Target, an Activator of Hsp90 ATPase homologue 1/2-like C-terminal domain-containing protein: MTDTEDLRIERTLDAPIELVWAMWTETEHFAGWYGPTGATIPRAEMDVRVGGRRRIDMEVETPGGPMTMAFVGEYHEVDAPTRLVYSESMADGAGAPGETSVVVELTGLGDRTRMVLTHVGVAPDSPGAQGWAMALDKLAARLAALPG

Starting binder, an 86-residue minibinder: MDEKTRKVFIKFFKKLGESLKDFPDVSLSVDEDERINIVLDDDGERKVFSIPVDDFLNPLEYIMGKMPNNPKIQLKFLRKILKHFQ

A model of the two together, with the target as the first chain:
Amino acid sequence: MTDTEDLRIERTLDAPIELVWAMWTETEHFAGWYGPTGATIPRAEMDVRVGGRRRIDMEVETPGGPMTMAFVGEYHEVDAPTRLVYSESMADGAGAPGETSVVVELTGLGDRTRMVLTHVGVAPDSPGAQGWAMALDKLAARLAALPG
Amino acid sequence: MDEKTRKVFIKFFKKLGESLKDFPDVSLSVDEDERINIVLDDDGERKVFSIPVDDFLNPLEYIMGKMPNNPKIQLKFLRKILKHFQ
């Protein structure tokens, strides 16, 4: 039991808590920031309620042509606007092996929001922090581009 | 890619290579030229890849961020990626 840490990322975002919550829970917003730079999300389905299903289809360019993948999961906690918990795994035909969980905790700081993201099942020393950093930079940019 | 990210990625693949020593149909190592060298023995067909770490990274870095800490799952994803390198 010596390797029990999960990947944890903390960011303070220049937006009120309700807008940050919308970035995670509104399908059009989430699809606008999720994934690496240059990725597209041709299909996103998010039933954001406890027991609701999610599916994010992602397409990225590689030297060998476009690579497609799908991420599927279920929302386990939806406590607006402070806490969101959902599962995630890659779809690969008959099953959903290798499930992880994403825990998002938001604290309102007036015009700003503290966000703590925990990716349960992902090691802290994996490339995961860099991967999330790319996506969260897009989230911050999307927040800055919104009228309010 | 920046040097910090390259080092994290090289360390990740070296750890994966060590974890795969118990898997008879695959070997993975990172050499002194920072190439990821992979040999797969899949259904009697031997496949060999030697890929510079810099060529491996854009979608893989994000996708690595979503992978469970489990070498069986990581290998399954790696096999999917390698189809795009021939």
């Amino acid at each position: 039991m010596t390797d029990t840490e999960d990947l944890r990322i903390e960011r303070t975002l220049d937006a009120p808590i309700e807008l940050v919550w919308a970035m995670w829970t509104e399908t059009e917003h989430f699809a606008g920031w999720y994934g690496p730079t240059g990725a597209t999300i041709p299909r996103a389905e998010m039933d954001v309620r406890v027991g609701g299903r999610r599916r994010i289809d992602m397409e990225v360019e590689t030297p060998g042509g476009p690579m497609t993948m799908a991420f599927v999961g279920e929302y386990h906690e939806v406590d607006a606007p402070t806490r969101l918990v959902y599962s995630e795994s890659m779809a690969d035909g008959a099953g959903a092996p290798g499930e992880t969980s994403v825990v998002v905790e938001l604290t309102g700081l007036g015009d700003r929001t503290r966000m703590v993201l925990t990716h349960v099942g992902v090691a802290p020393d994996s490339p995961g922090a860099q991967g999330w950093a790319m996506a969260l930079d897009k989230l911050a940019a999307r927040l800055a581009a919104l009228p309010g | 890619m920046d040097e910090k990210t390259r080092k994290v990625f090289i360390k990740f693949f070296k750890k994966l290579g060590e974890s795969l020593k118990d898997f008879p149909d695959v070997s993975l190592s990172v050499d002194e030229d920072e190439r990821i060298n992979i040999v797969l023995d899949d259904d009697g067909e031997r496949k060999v890849f030697s890929i510079p770490v810099d060529d491996f990274l854009n979608p893989l870095e994000y996708i690595m961020g979503k992978m469970p800490n489990n070498p069986k799952i990581q290998l399954k994803f790696l096999r999917k990626i390698l189809k795009h390198f021939q």

The site spans a target helix carrying P127, Q130 and G131, strands carrying M67, M69, F71, E88, M90 and H119, and loops that include Y34 and P36. At the start, the binder's helix 1 rests on target P127, helix 2 puts Y62 and K66 beside target Y34, and helix 3 lies along target M67 and M90. All structures and binding changes here are computed predictions, not observations. Each step makes its swaps in the baseline, the best binder so far, and is compared with it.

The short version for the first step, P59N, E61R, G65A and M67W: binding is predicted to be far worse. In the baseline, binder P59 touches target V60, binder E61 touches target Q130, and the backbone of binder G65 hydrogen-bonds to target H119. Binder M67, in a loop, only grazes the target. The variant has no reliable modelled pose, so its contacts cannot explain the loss.

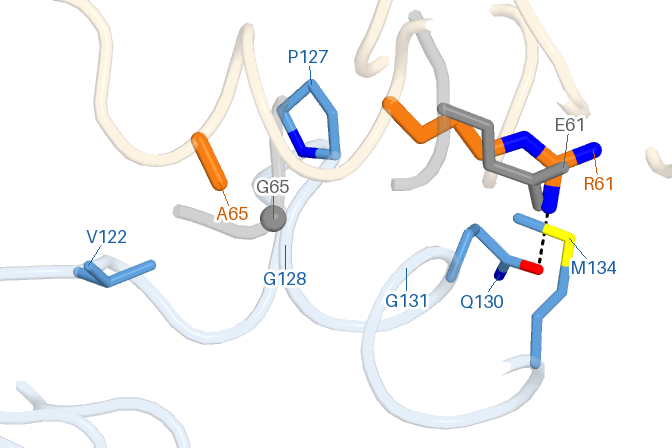
G65A and E61R near target P127, G128, Q130 and M134, with old side chains in gray, new ones in orange and target residues in blue. Each close-up shows one of several predicted models, with close polar atoms joined by dashes; the discussion ignores those that don't recur across predictions.

With T5M and F12I, both in helix 1, the predicted binding is looser than the baseline's. The methionine reaches target Q130, which threonine hardly met. The isoleucine still touches target P127, but binder V8 loses that proline. An aromatic ring stacks well on proline, so a branched replacement may give the helix a poorer seat.

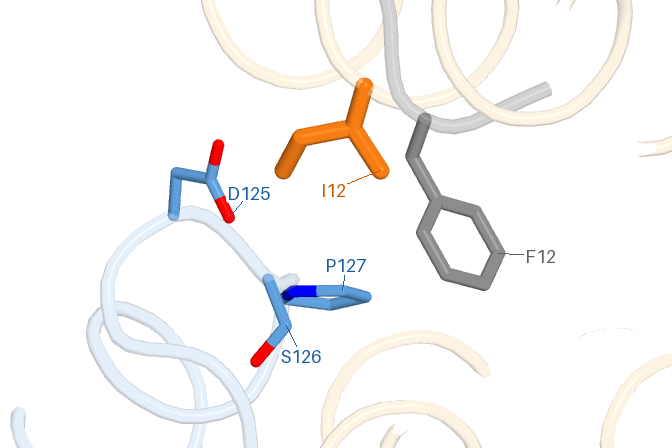
F12I beside target D125, S126 and P127.

The binder bearing E61L, Y62Q, K66F and I73D is predicted to stick worse than the baseline. Leucine trades target Q130 for the nonpolar P36 and M134. Binder positions 62 and 66 both give up hydrogen bonds to target Y34, and the phenylalanine cannot keep lysine's salt bridge to target E88. In helix 3, aspartate loses isoleucine's contact with target G98. These losses plausibly outweigh anything the leucine adds.

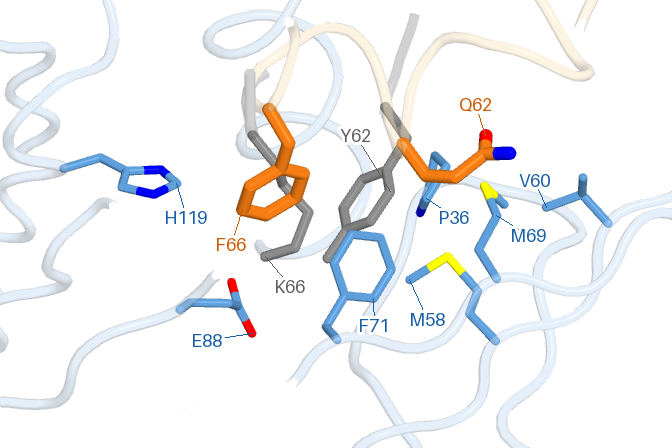
Y62Q and K66F among target P36, M58, F71, E88 and H119.

For Y62F and K66R, the short version is no real predicted change, and the baseline stays. Phenylalanine keeps tyrosine's packing and adds target F71, but lacks the hydroxyl that bonded to target Y34. Arginine preserves both lysine's hydrogen bond to Y34 and its salt bridge to target E88. The hydroxyl thus seems dispensable, and either long, positive side chain appears to serve at binder position 66.

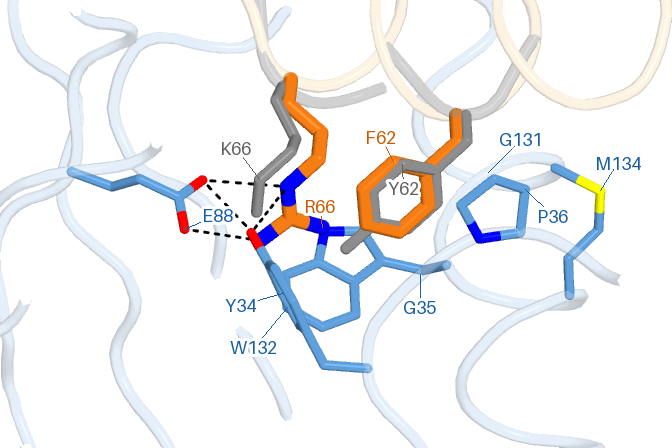
Y62F and K66R among target Y34, P36, E88 and W132.

With E61L, Y62A, I63V and H84N, the binder is modelled as tighter, and it becomes the baseline. Leucine keeps target Q130 and adds P36 and M134, a largely nonpolar patch that should suit it better than glutamate. Alanine gives up the tyrosine's contacts and touches target V60. Valine holds on to target M69, and asparagine keeps target M67 while losing a backbone bond to target G64.

Nearby, binder D55 meets target P63, and binder N58 meets target V60 and the backbone of target E61. Removing the large ring may let helix 2 settle differently, though no single swap can take the credit. E61L also appeared in a losing combination, so its partners evidently matter.

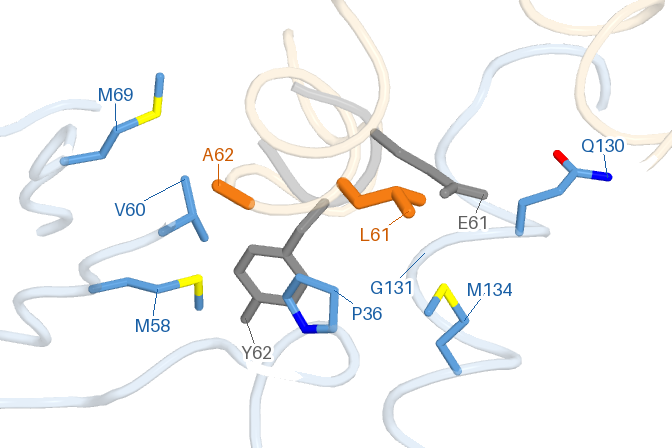
Y62A and E61L near target P36, V60, M69, Q130 and M134, with the old binder laid onto the new pose.

The binder bearing P59L and N84S is expected to hold the target less well than the baseline. Leucine touches target T62 as proline did. Serine leaves target M67 and makes a backbone hydrogen bond with target G64. The contacts just gained by binder D55 and N58 disappear, which suggests that the start of helix 2 has shifted, perhaps for want of the rigid proline.

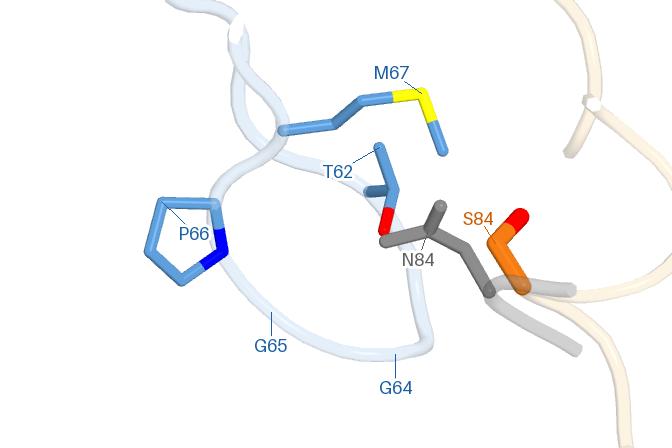
N84S beside target T62, G64, G65 and M67.

The short version for K11Y and G65N: a predicted drop in binding. Tyrosine forfeits the helix 1 lysine's salt bridge to target D125. Binder G65, in helix 2, had backbone hydrogen bonds to target S126 and G128. The asparagine instead presses on target G128 and W132, and its backbone bonds to target H119. Glycine allows a close backbone approach that a side chain may obstruct, although the lost charge could also matter.

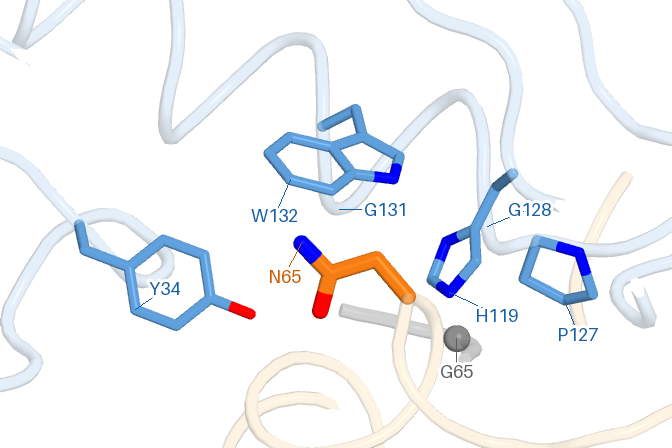
G65N among target H119, P127, G128 and W132.

With K4T, G65T, I81Y and N84L, the modelled hold is looser than the baseline's. Binder position 4 has little contact before or after. In helix 3, the tyrosine and leucine keep target M67 and add target T62 and G64, respectively. The threonine at binder position 65 touches target G128 but loses glycine's backbone bonds, again hinting that this spot has little room.

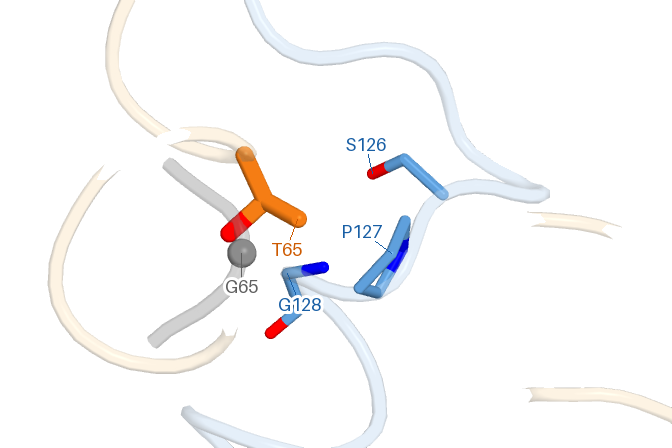
G65T against target S126, P127 and G128.

The binder bearing N58I and F77G is predicted to stick better and takes over as the baseline. In helix 2, isoleucine gives up asparagine's hydrogen bond to the backbone of target E61, keeps target V60 and adds target P36, extending the nonpolar contact beside binder L61. In helix 3, glycine abandons phenylalanine's packing on target M69 and M90, and binder K80 now lies against M90. Better packing at 58 or relief of crowding at 77 could each contribute, but the two are not tested apart.

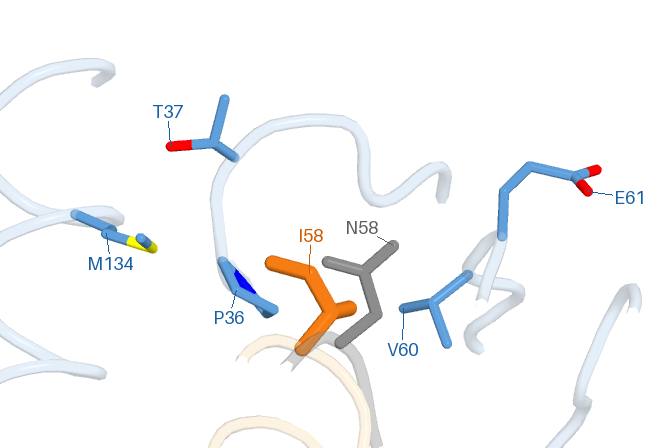
N58I near target P36, V60, E61 and M134.

For K66M and K80Y, the short version is weaker predicted binding. Methionine moves from target Y34 and F71 to H119 and W132. Tyrosine keeps lysine's hydrogen bond to the backbone of target T68 and its contact with M90, while trading target M69 for M67. Both swaps remove a positive charge from a face that meets the acidic target residues E88 and D92, a possible cost that the new packing does not repay.

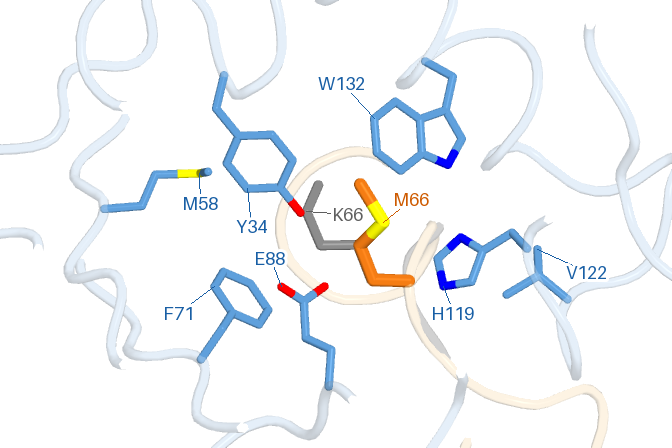
K66M among target Y34, F71, E88, H119 and W132.

With D55F and G65N, the binder is predicted to be far looser than the baseline. Phenylalanine touches only target P63, as aspartate did. Asparagine pushes against target G128 and W132, where glycine made only glancing contact with the surface. Binder A62 loses target V60, binder V63 loses target M90, and binder K80 loses its bond to target T68. A side chain at binder position 65 may be wedging helix 2 out of place.

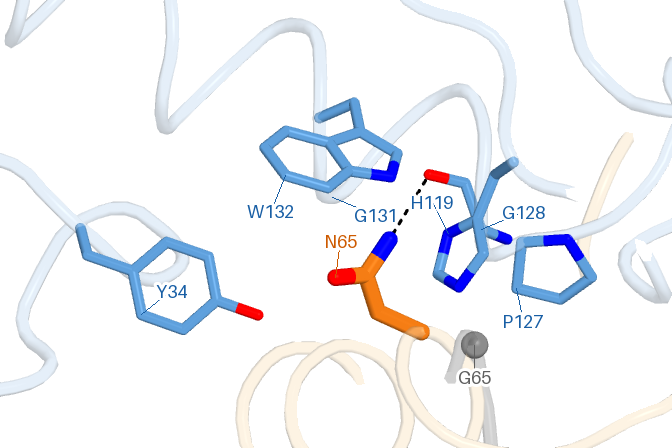
G65N near target Y34, H119, G128 and W132.

The binder bearing A62I and I81L is expected to stick worse than the baseline. Isoleucine keeps alanine's contacts with target P36, V60 and M69 and reaches on to M58 and F71, while leucine sits more fully on target M67. Yet binder I58, P59 and L60 lose target P36, T62 and P127, respectively. In this pose, filling the space at binder position 62 seems to cost its neighbours their fit.

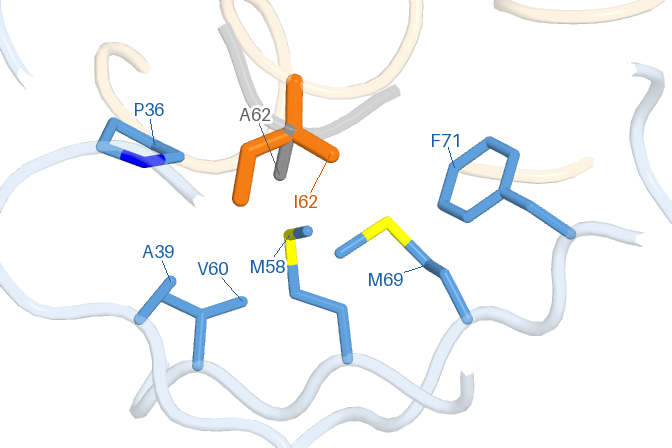
A62I among target P36, M58, V60, M69 and F71.

The short version for K15T and L60V: better predicted binding, so both swaps enter the baseline. Threonine drops the helix 1 salt bridge to target D125 and makes no lasting contact. Valine, in helix 2, touches target P127 as leucine did. Binder V8 gains target Q130 and binder P59 gains target M67, while binder K66 loses its packing on target Y34. The contacts give no clear reason for the gain, but that salt bridge appears unnecessary.

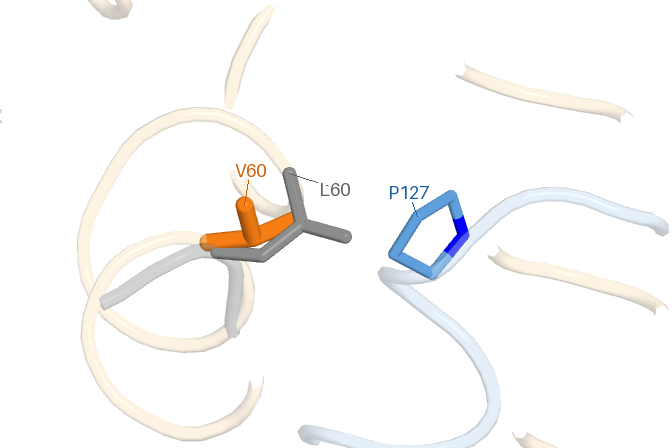
L60V beside target P127.

With T5H, G65W, I73Y and N84I, the computed hold is far looser than the baseline's. Histidine adds a hydrogen bond to target Q130, and tyrosine keeps isoleucine's contacts with target P97 and G98. The new isoleucine loses asparagine's hydrogen bonds to target T62 and the backbone of target G65 and P66. Tryptophan spreads over target Y34, P36, G131 and W132, while binder I58 loses target P36 and M134 and binder F9 loses target P127. The large ring probably displaces existing packing.

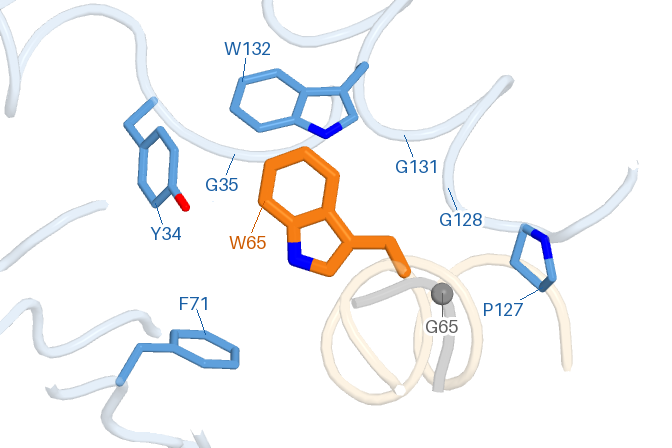
G65W among target Y34, G35, G131 and W132.

The binder bearing L61E and N84H, a return to the starting residues at both positions, is predicted to stick worse. Glutamate bonds to the backbone of target G131 but loses target P36 and puts a charge on a mostly nonpolar patch. Histidine keeps target M67 without asparagine's hydrogen bonds, and binder K66 loses its bond to target Y34. The cost of burying that glutamate is a plausible contributor.

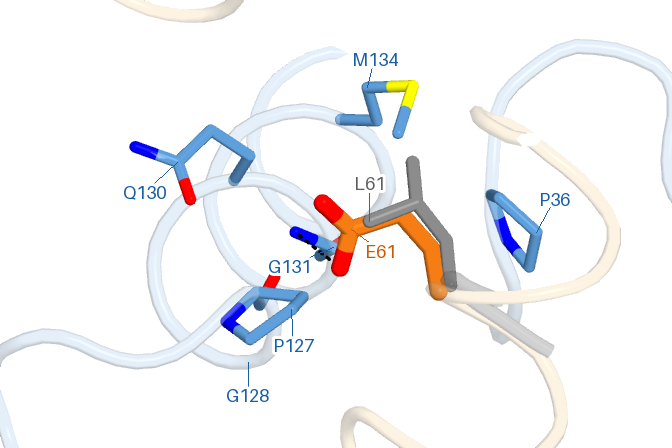
L61E among target P36, P127, Q130, G131 and M134.

For I73V and N84L, the short version is predicted binding on par with the baseline, which stays in place. Valine keeps target P97 and G98 and adds A94. Leucine replaces asparagine's hydrogen bonds with packing on target T62 and G64, still touching target M67. Those bonds therefore look replaceable, unless the valine is masking a loss.

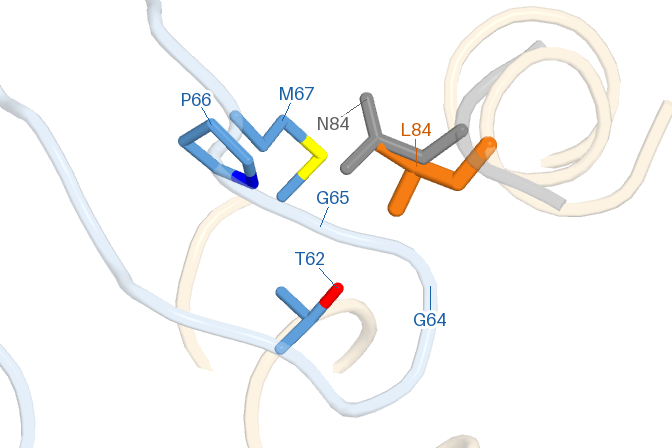
N84L beside target T62, G64, P66 and M67.

With K66A and K80E, the binder is modelled as far looser than the baseline. Alanine is too short to keep lysine's hydrogen bond to target Y34 or its packing on F71. Glutamate loses the bond to target T68 and the packing on M69 and M90, and it turns a salt bridge with target D92 into a meeting of like charges. Together with the K66M and K80Y result, this suggests that at least one of these positions needs its positive charge.

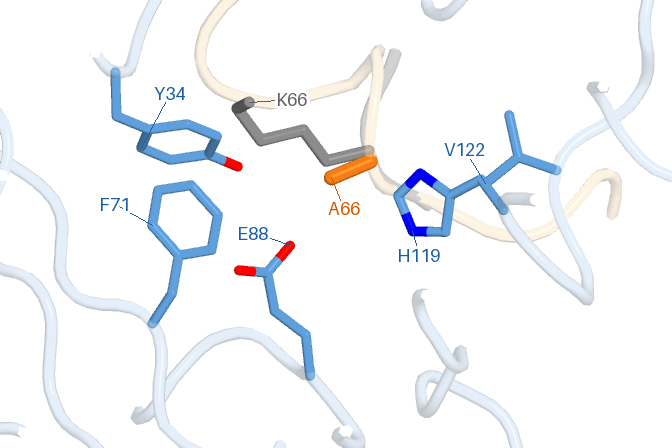
K66A near target Y34, F71, E88 and H119.

The binder bearing A62E and N84Y is predicted to stick far worse than the baseline. Glutamate leaves alanine's partners, target V60 and M69, for P36 and M58, nonpolar surroundings that offer its charge no partner. Tyrosine keeps target M67 and bonds to the backbone of target T68 in place of asparagine's hydrogen bonds. Binder I58, P59 and K66 also lose contacts. Since leucine is tolerated at 84 without those bonds, the buried charge or the tyrosine's bulk is the likelier cause.

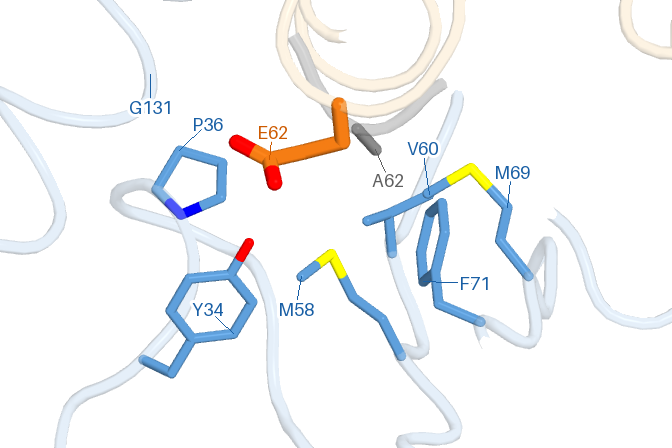
A62E among target P36, M58, V60, M69 and F71.

The best binder overall is the one from the K15T and L60V step, which also carries N58I, E61L, Y62A, I63V, F77G and H84N. It is predicted to bind far better than the starting binder, with a confidently modelled interface.

Final binder: MDEKTRKVFIKFFKTLGESLKDFPDVSLSVDEDERINIVLDDDGERKVFSIPVDDFLIPVLAVMGKMPNNPKIQLKGLRKILKNFQ

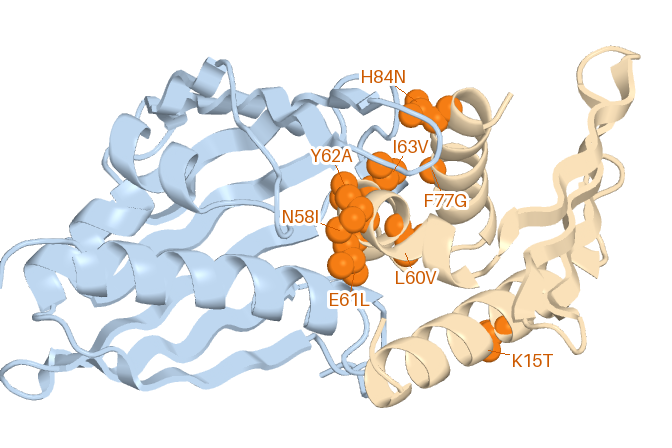
The whole final complex, with the target in pale blue, the binder in pale orange and the side chains that differ from the start as orange spheres.

The predictions favor a nonpolar face on helix 2, though every lesson here comes from swaps made in groups. Binder I58 and L61 cover target P36 and M134, binder P59 meets target T62 and M67, and binder V60 joins V8, F9 and F12 of helix 1 around target P127. Alanine is the favored residue at binder position 62, although aromatic rings fit there in the starting pose. Binder position 65 is best left as glycine, since every variant with a side chain there fares worse.

The predictions also favor long, positive side chains at binder position 66, beside target Y34, F71 and E88, and at position 80, which lies across target M69 and M90 and pairs with D92. The edges are more forgiving: isoleucine or valine serves at binder position 73 against target P97 and G98, and asparagine or leucine at 84 against target T62 and M67. The things to avoid are acidic residues at binder positions 61, 62 and 80, and added bulk that wins contacts for one residue while pushing its neighbours off the target.